# Mutating a nanobody against a lithostathine-like protein

The target was the lithostathine-like protein of Hyalella azteca.

Target sequence, possibly a single domain: MELPKLLYHTCEITQACKPGFEAVGGFCYFFSTNAVNFATARSSCPLGSVLAYPSSAAQMADLVAYLNNNKSGITDWWVALTLNAGQWFWSDGTVTTGENLGNSNNEPCARLDAPPNYAPRDNSCTITYRFVCQYK

Starting nanobody, numbered sequentially along the chain: EVQLVESGGGLVQAGGSLRLSCAASGSIAGADKAGWYRQAPGKQRVVVASIHRDGEAKYSNSVKGRFTISRDNAKNTVYLQMNSLKPEDTAVYYCWLNYGPDLDYWGQGTQVTVSS

Modelled complex:
């Protein structure tokens, strides 16, 4: 523990995810079975995890492939992507753009929309969707 | 509860075309999304195309440019136009509607067989 490296960080043993989490491309994710508004989604992630922020193309591609192969027919997953001052930010600070990410302060929250691409799409934060969390 | 019935499947030679129809027993105007999935023998059911209520369509890479999904809310029908068919398109095709969380409906499937 103490760790060689400290480990961790959310620093866990990098190979296995805790019960309730699923391993995808080197990340551990929790997929909710219920739909809630954005604020509730942020506060409902299991301890040690936060709303997912697949801010790299590689992470996003792996997550999208996993959703298509393992969550067939399930759409609309809240993620940690929000509009601030005219720009869309993942919660790690990475800026992104997207065809379905607008500039309306009435729709400042985003979710992974629908197969096959699950491209981020904006909506009001009061709408209820399922949500996906990842280790911090 | 909405029931979905697919039609238009069959046997076709490679390079040919088919048009699948999905008739819904109720209004599809309120469906947020509609889609077509397929399941080849021994494989998992995977998405082929989806269409949002606003008419925006998305396609898997394997069918992009060859297939076109559409929805006709007045007829409560979802279509899949399949052109330039290949043997690897052989599968059972399922219609799907989503009205929101936990409100998904699936058809029974229609067989498409593409011979070389």
């Amino acid at each position: 523990m103490e760790l060689p490296k400290l480990l961790y960080h959310t620093c866990e043993i990098t190979q296995a995810c805790k019960p309730g989490f699923e391993a995808v491309g080197g990340f551990c994710y929790f997929f909710s079975t219920n739909a809630v508004n954005f604020a509730t989604a942020r506060s409902s992630c299991p301890l040690g995890s936060v709303l997912a922020y697949p801010s790299s193309a590689a992470q996003m591609a792996d997550l999208v492939a996993y959703l298509n192969n393992n969550k067939s027919g399930i759409t609309d997953w809240w993620v940690a992507l929000t509009l601030n001052a005219g720009q869309w930010f993942w919660s790690d600070g990475t800026v992104t753009t997207g065809e379905n990410l607008g500039n309306s302060n009435n729709e400042p929250c985003a979710r992974l929309d629908a197969p096959p691409n699950y491209a981020p799409r904006d909506n009001s934060c009061t709408i209820t969707y399922r949500f996906v969390c990842q280790y911090k | 509860e909405v029931q979905l019935v697919e039609s238009g499947g069959g046997l076709v030679q490679a390079g040919g075309s088919l048009r699948l129809s999905c008739a819904a027993s109720g209004s599809i105007a309120g469906a947020d999304k509609a889609g077509w999935y397929r399941q080849a023998p021994g494989k998992q059911r995977v998405v082929v195309a989806s269409i949002h209520r606003d008419g925006e369509a998305k396609y898997s890479n394997s069918v992009k440019g060859r297939f076109t999904i559409s929805r006709d809310n007045a007829k409560n029908t979802v279509y899949l136009q399949m052109n330039s068919l290949k043997p690897e398109d052989t599968a059972v095709y399922y219609c799907w509607l989503n009205y929101g969380p936990d409100l998904d409906y699936w058809g029974q499937g229609t067989q498409v067989t593409v011979s070389s």

All structures and outcomes here were predicted by a model, and none was measured in an experiment.

## CDR1 and CDR2

The first candidate, D32N in CDR1, sharply decreased predicted affinity. The binder's Asp32 had sat near the target's Asp76, so removing its negative charge might have been expected to relieve a repulsion. With asparagine, however, the model could not place the nanobody reliably. The contacts did not explain why, and the starting sequence remained the working design.

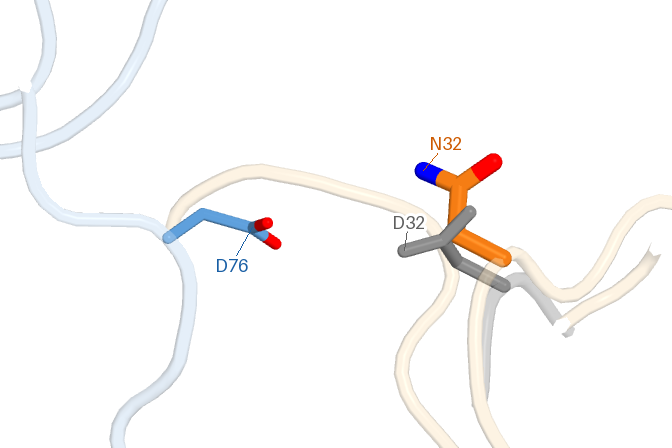
D32N beside the target's Asp76, with the old side chain in gray, the new one in orange and target residues in blue. These views use one predicted model apiece and draw its polar contacts as dashes; the text goes by what most predictions agree on, which may be fewer bonds.

D54R, in CDR2, underperformed in silico and was dropped. The binder's Asp54 had formed a salt bridge with the target's Arg121, and arginine put a positive charge there instead. The binder also lost Glu56's hydrogen bond to target Asn100 and Pro101's contact with target Ala35. Turning an attraction into a repulsion was the likely cost.

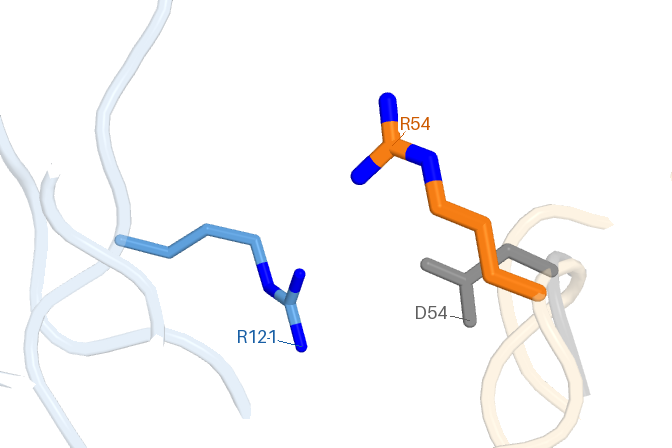
D54R shown with the target's Arg121.

With A34M in CDR1, the nanobody was less likely to bind, by the model. Its Ala34 had made no consistent contact with the target, and the methionine version gave no dependable complex to inspect. The larger side chain may have disturbed the nanobody's own packing, but no contact showed this. Alanine stayed.

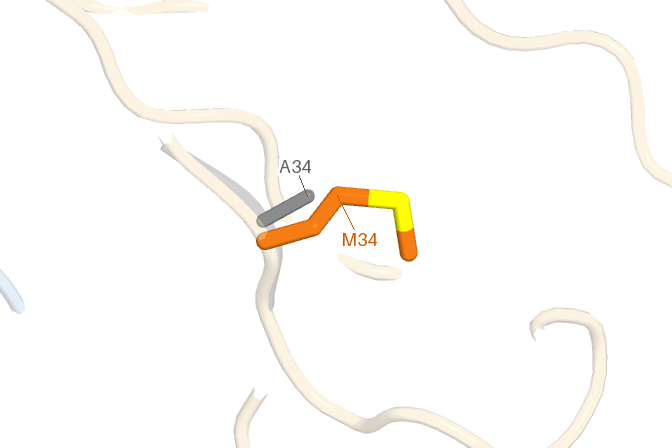
A34M, with no target residue near enough to be drawn.

The CDR2 mutation E56H was expected to give a much weaker binder. Although close to the target's negative Glu99, the binder's Glu56 had hydrogen-bonded to target Asn100 and formed a salt bridge with target Arg121. Histidine left the binding arrangement uncertain and was rejected. Pairing an acid with Arg121 probably mattered more than avoiding Glu99.

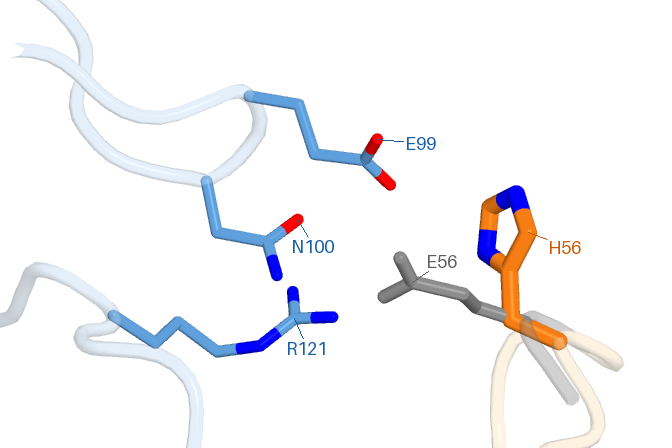
E56H among the target's Glu99, Asn100 and Arg121.

## CDR3 beside the target's Gly73

Predicted affinity increased with D104Y, in CDR3. The binder's Asp104 had only grazed the target's Gly73, and tyrosine lay just as lightly against Gly73 and Ile74. The gains appeared elsewhere in the binder: Tyr37 packed against target Ser72, Trp96 hydrogen-bonded to the backbone of target Gly73, and Asn98 hydrogen-bonded to target Thr75. Binder Asp54 lost its salt bridge to target Arg121.

Removing the charge at this edge may have let neighboring residues settle against the target. This candidate became the working design.

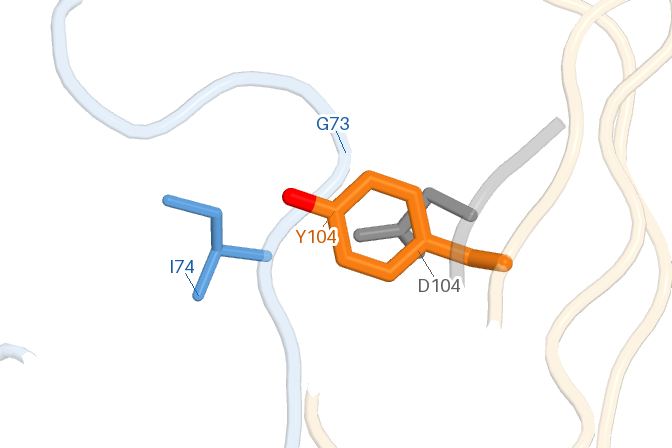
D104Y next to the target's Gly73 and Ile74.

## CDR2 and the target's proline pair

S50F, in CDR2, decreased predicted affinity and was not kept. The binder's Ser50 had hydrogen-bonded to the backbone of target Pro115. Phenylalanine traded that bond for packing against the target's Thr75, Ala114 and Pro115. Binder His52 gained a hydrogen bond to target Asp113, while binder Asn98 lost its bond to Thr75. A small hydroxyl group seemed to suit this spot better than a bulky ring.

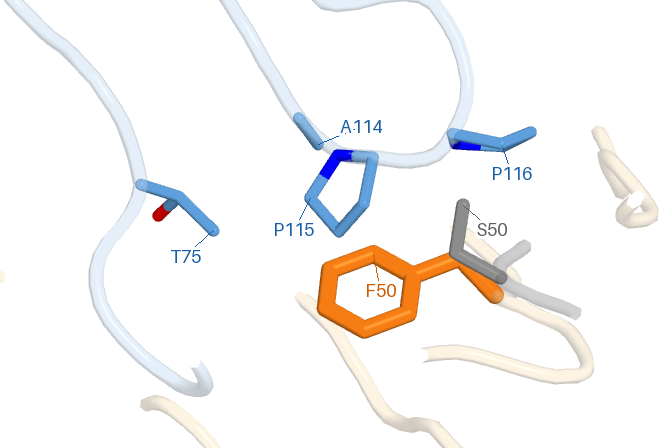
S50F with the target's Thr75, Ala114, Pro115 and Pro116.

Further along CDR2, K58Y outperformed the working design in silico. The binder's Lys58 had formed a salt bridge with target Glu99 and rested against target Pro116. Tyrosine gave up the salt bridge, kept the proline contact and hydrogen-bonded to the target's Asn100 and Arg121. A neutral ring with a polar tip plausibly fitted this patch of mixed charges better. Tyr58 was carried forward alongside Tyr104.

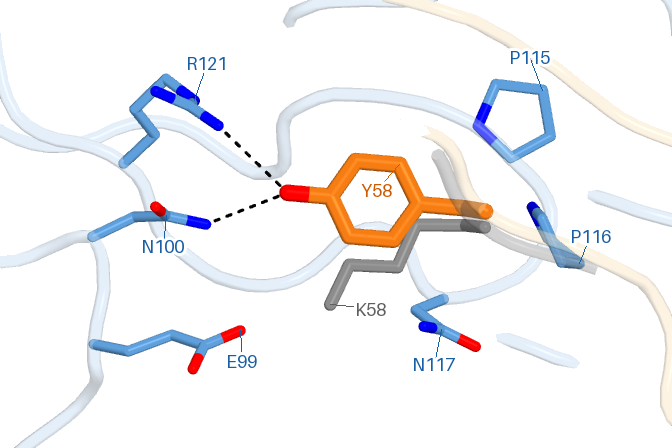
K58Y amid target residues including Glu99, Asn100, Pro116 and Arg121.

## CDR3 along the target's Gly73 to Thr75

The candidate carrying N98L in CDR3 was far less likely to bind, by the model. The binder's Asn98 had hydrogen-bonded to target Thr75. Leucine is similar in size, but its side chain cannot make such a bond, and no convincing complex emerged. The position appeared to need a polar group, and the working design kept asparagine.

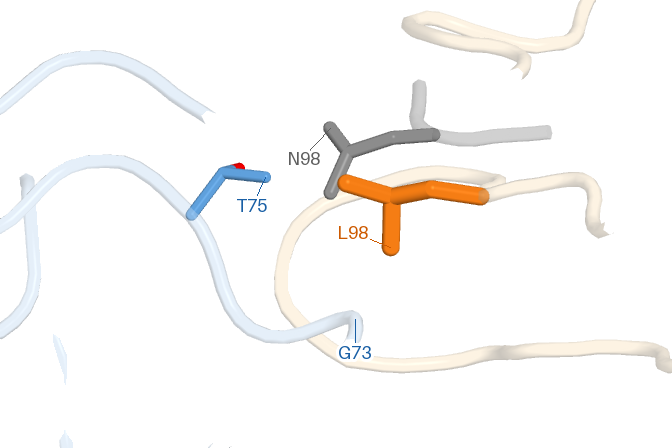
N98L near the target's Gly73 and Thr75.

Y104L was expected to make a weaker binder. Where the binder's Tyr104 had skimmed target Gly73 and Ile74, leucine packed against Gly73, and binder Asn98 gained a hydrogen bond to that glycine's backbone. These added contacts did not account for the decline, though a purely hydrophobic side chain may have been unsuited to the edge of the interface. The mutation was set aside.

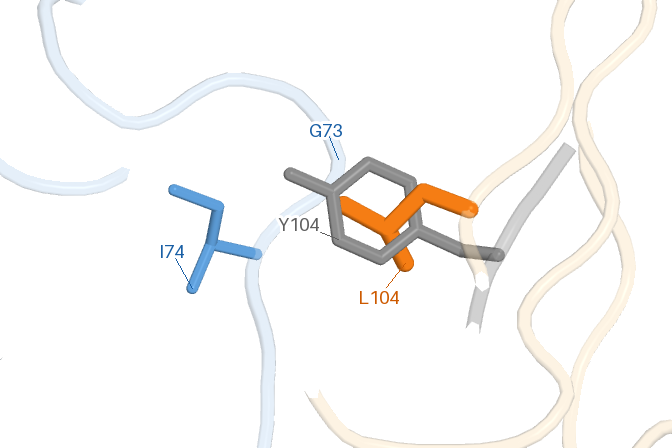
Y104L beside the target's Gly73 and Ile74.

At the same position, Y104F underperformed by a wide margin in silico and was also discarded. Phenylalanine, which is tyrosine without the hydroxyl, lay against target Ile74, and binder Asp32 was no longer close to the like charge of target Asp113. Neither change looked harmful. As with leucine, the result suggested that polarity here counted for more than closer packing.

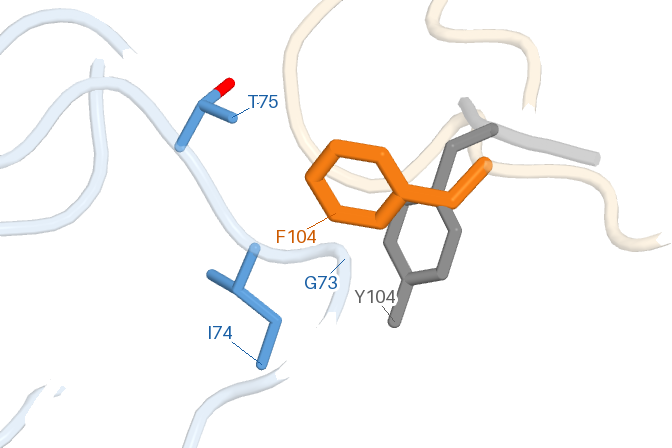
Y104F with the target's Gly73, Ile74 and Thr75.

## Around the target's Arg121 and Asp76

Back in CDR2, Y58R decreased predicted affinity. Arginine packed against the target's Pro116 and Asn117 and hydrogen-bonded to the latter, but the tyrosine's bonds to target Asn100 and Arg121 were gone. It also brought a positive charge close to Arg121, a repulsion that probably helped outweigh the new contacts. The binder kept Tyr58.

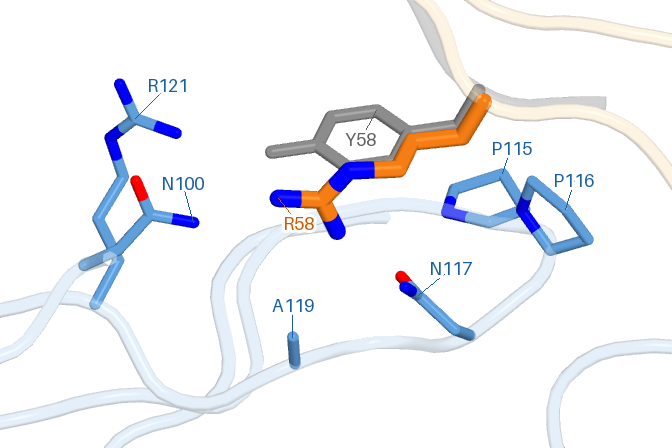
Y58R among target residues including Asn100, Pro116, Asn117 and Arg121.

N98Y made the nanobody more likely to bind, by the model. In place of the asparagine's hydrogen bond to target Thr75, this CDR3 tyrosine bonded to the Thr75 backbone and to target Asp76, and packed against both residues. Unlike leucine, it added surface while retaining a polar group, which may explain their opposite outcomes.

Other binder residues shifted too. Tyr58 moved its packing from target Pro116 to Ala114, Trp96 reached target Pro115, and the backbone of Pro101 hydrogen-bonded to target Arg130, while Tyr37 stopped packing against target Gly73. The working design now carried K58Y+N98Y+D104Y.

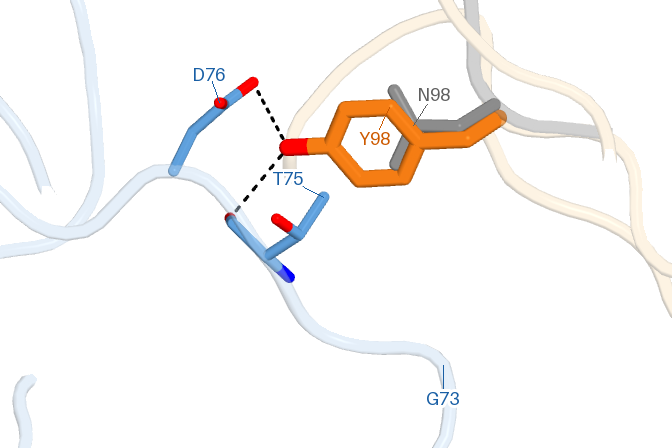
N98Y alongside the target's Gly73, Thr75 and Asp76.

Predicted affinity fell steeply with Y58H. The binder's Tyr58 had hydrogen-bonded to target Asn100 and Arg121 and packed against Ala114, whereas histidine only brushed the target's Pro115, Pro116 and Asn117. Among other shifts, binder Trp96 lost its contact with Pro115, and binder Glu56 gained a bond to Asn100. The shorter ring apparently could not reach tyrosine's partners, and it was not adopted.

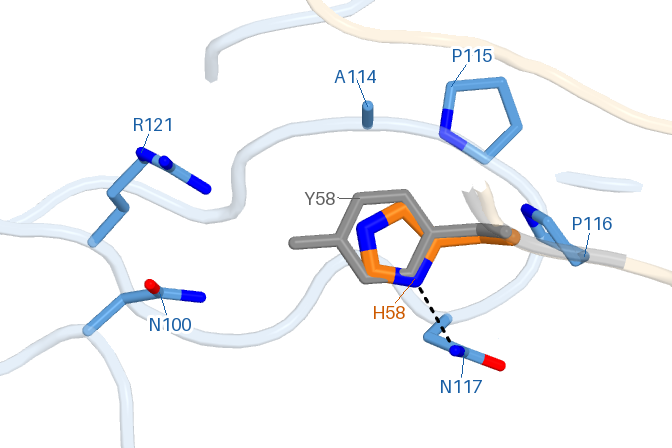
Y58H with the target's Asn100, Ala114 through Asn117, and Arg121.

## The rim and center of the interface

Y104L was tried again, now with Tyr98 in the binder, and this time it underperformed heavily in silico. Tyr104 had made glancing contact with the target's Gly73, Ile74 and Arg130, while leucine again settled against Gly73. The contacts did not reveal why the penalty was larger, but leucine was rejected in both backgrounds.

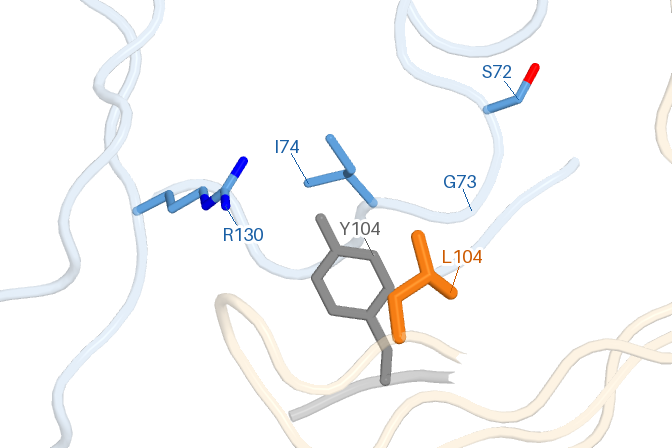
Y104L near the target's Ser72, Gly73, Ile74 and Arg130.

A much weaker binder was expected from W96F, at the start of CDR3. The binder's Trp96 had spanned the target's Gly73, Thr75 and Pro115 and hydrogen-bonded to the Gly73 backbone. With phenylalanine, the model found no well-defined way for the proteins to meet. Both the breadth of tryptophan's ring and its NH group may have mattered, and this mutation could not separate them. Tryptophan was retained.

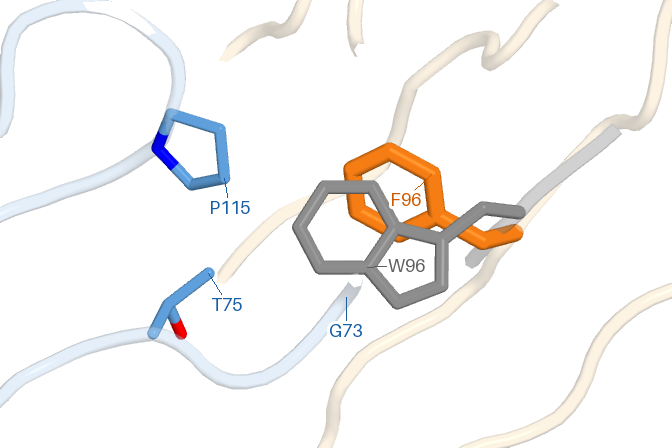
W96F shown with the target's Gly73, Thr75 and Pro115.

H52R, in CDR2, left the nanobody far less likely to bind, by the model. Its His52 had hydrogen-bonded to target Asp113 and leaned against target Arg121. Arginine kept that packing and made a salt bridge with Asp113, but its charge sat near the target's Arg111 and Arg121. Binder Tyr58 also lost contact with target Ala114. Repulsion probably outweighed the salt bridge, and histidine stayed.

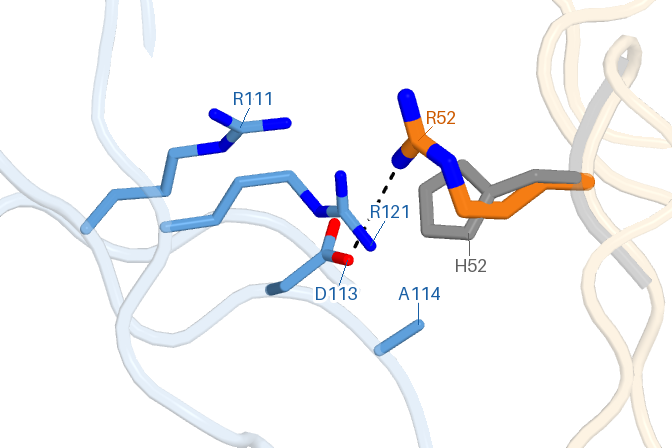
H52R among the target's Arg111, Asp113, Ala114 and Arg121.

The CDR3 mutation Y104S increased predicted affinity and entered the working design. Tyrosine's light contacts with target Gly73, Ile74 and Arg130 shrank to a faint touch on Gly73, and binder Trp106 no longer packed against target Ser72. No new contact explained the gain. Taken together, the variants suggested that this rim position preferred an uncharged, hydroxyl-bearing side chain and had no need for a ring.

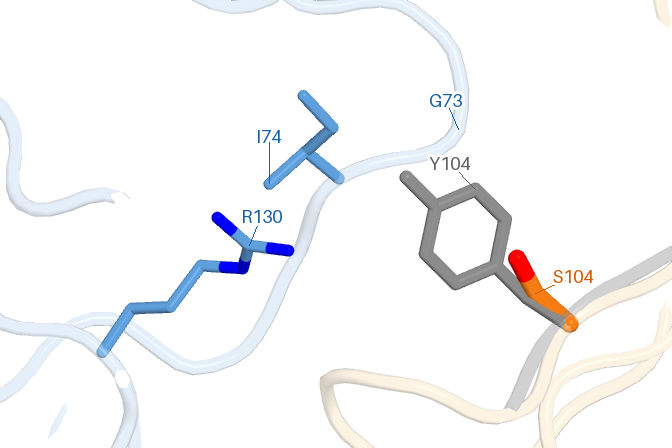
Y104S beside the target's Gly73, Ile74 and Arg130.

## The whole interface

The best design carried K58Y+N98Y+D104S and was expected to be a much stronger binder than the starting nanobody, with a confidently modelled interface.

Final sequence: EVQLVESGGGLVQAGGSLRLSCAASGSIAGADKAGWYRQAPGKQRVVVASIHRDGEAYYSNSVKGRFTISRDNAKNTVYLQMNSLKPEDTAVYYCWLYYGPDLSYWGQGTQVTVSS

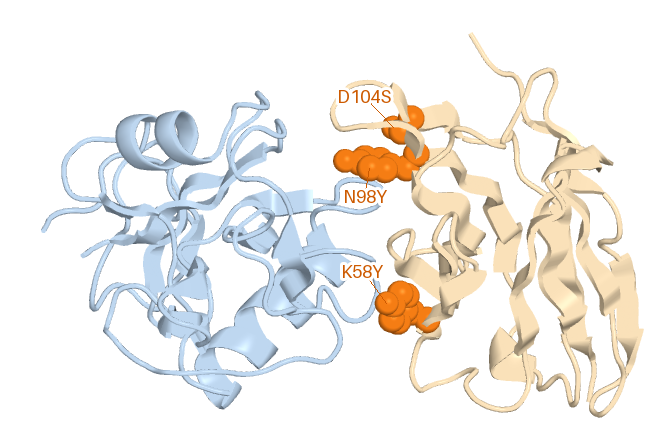
The final complex, with the target in pale blue, the binder in pale orange and side chains that differ from the start as orange spheres.

Against this target, the predictions favored aromatic side chains that could both pack and hydrogen-bond at three binder positions: Trp96 across target Gly73, Thr75 and Pro115, Tyr98 against target Thr75 and Asp76, and Tyr58 by target Ala114 and Arg121. Small, neutral, polar serine did best among the residues tried at binder positions 50 and 104. The binder's framework residues Tyr37, Val47 and Trp106 supplied further packing, though they were never varied.

The favored design also paired opposite charges. Binder Glu56 met target Arg121, with binder His52 nearby bonding to target Asp113. Binder Lys33 bridged target Asp76 and Asp113, and binder Asp102 met target Arg130, although no mutation probed either of these binder residues.

The predictions argued against arginine near the target's Arg121, whether at binder position 52, 54 or 58. They also disfavored the bulkier residues tried at 34 and 50, histidine at 56 or 58, and side chains unable to hydrogen-bond at 96, 98 and 104. The binder's Asp32 fared far better than asparagine despite its acidic neighbors on the target, so an apparent charge clash was not enough reason to replace a residue.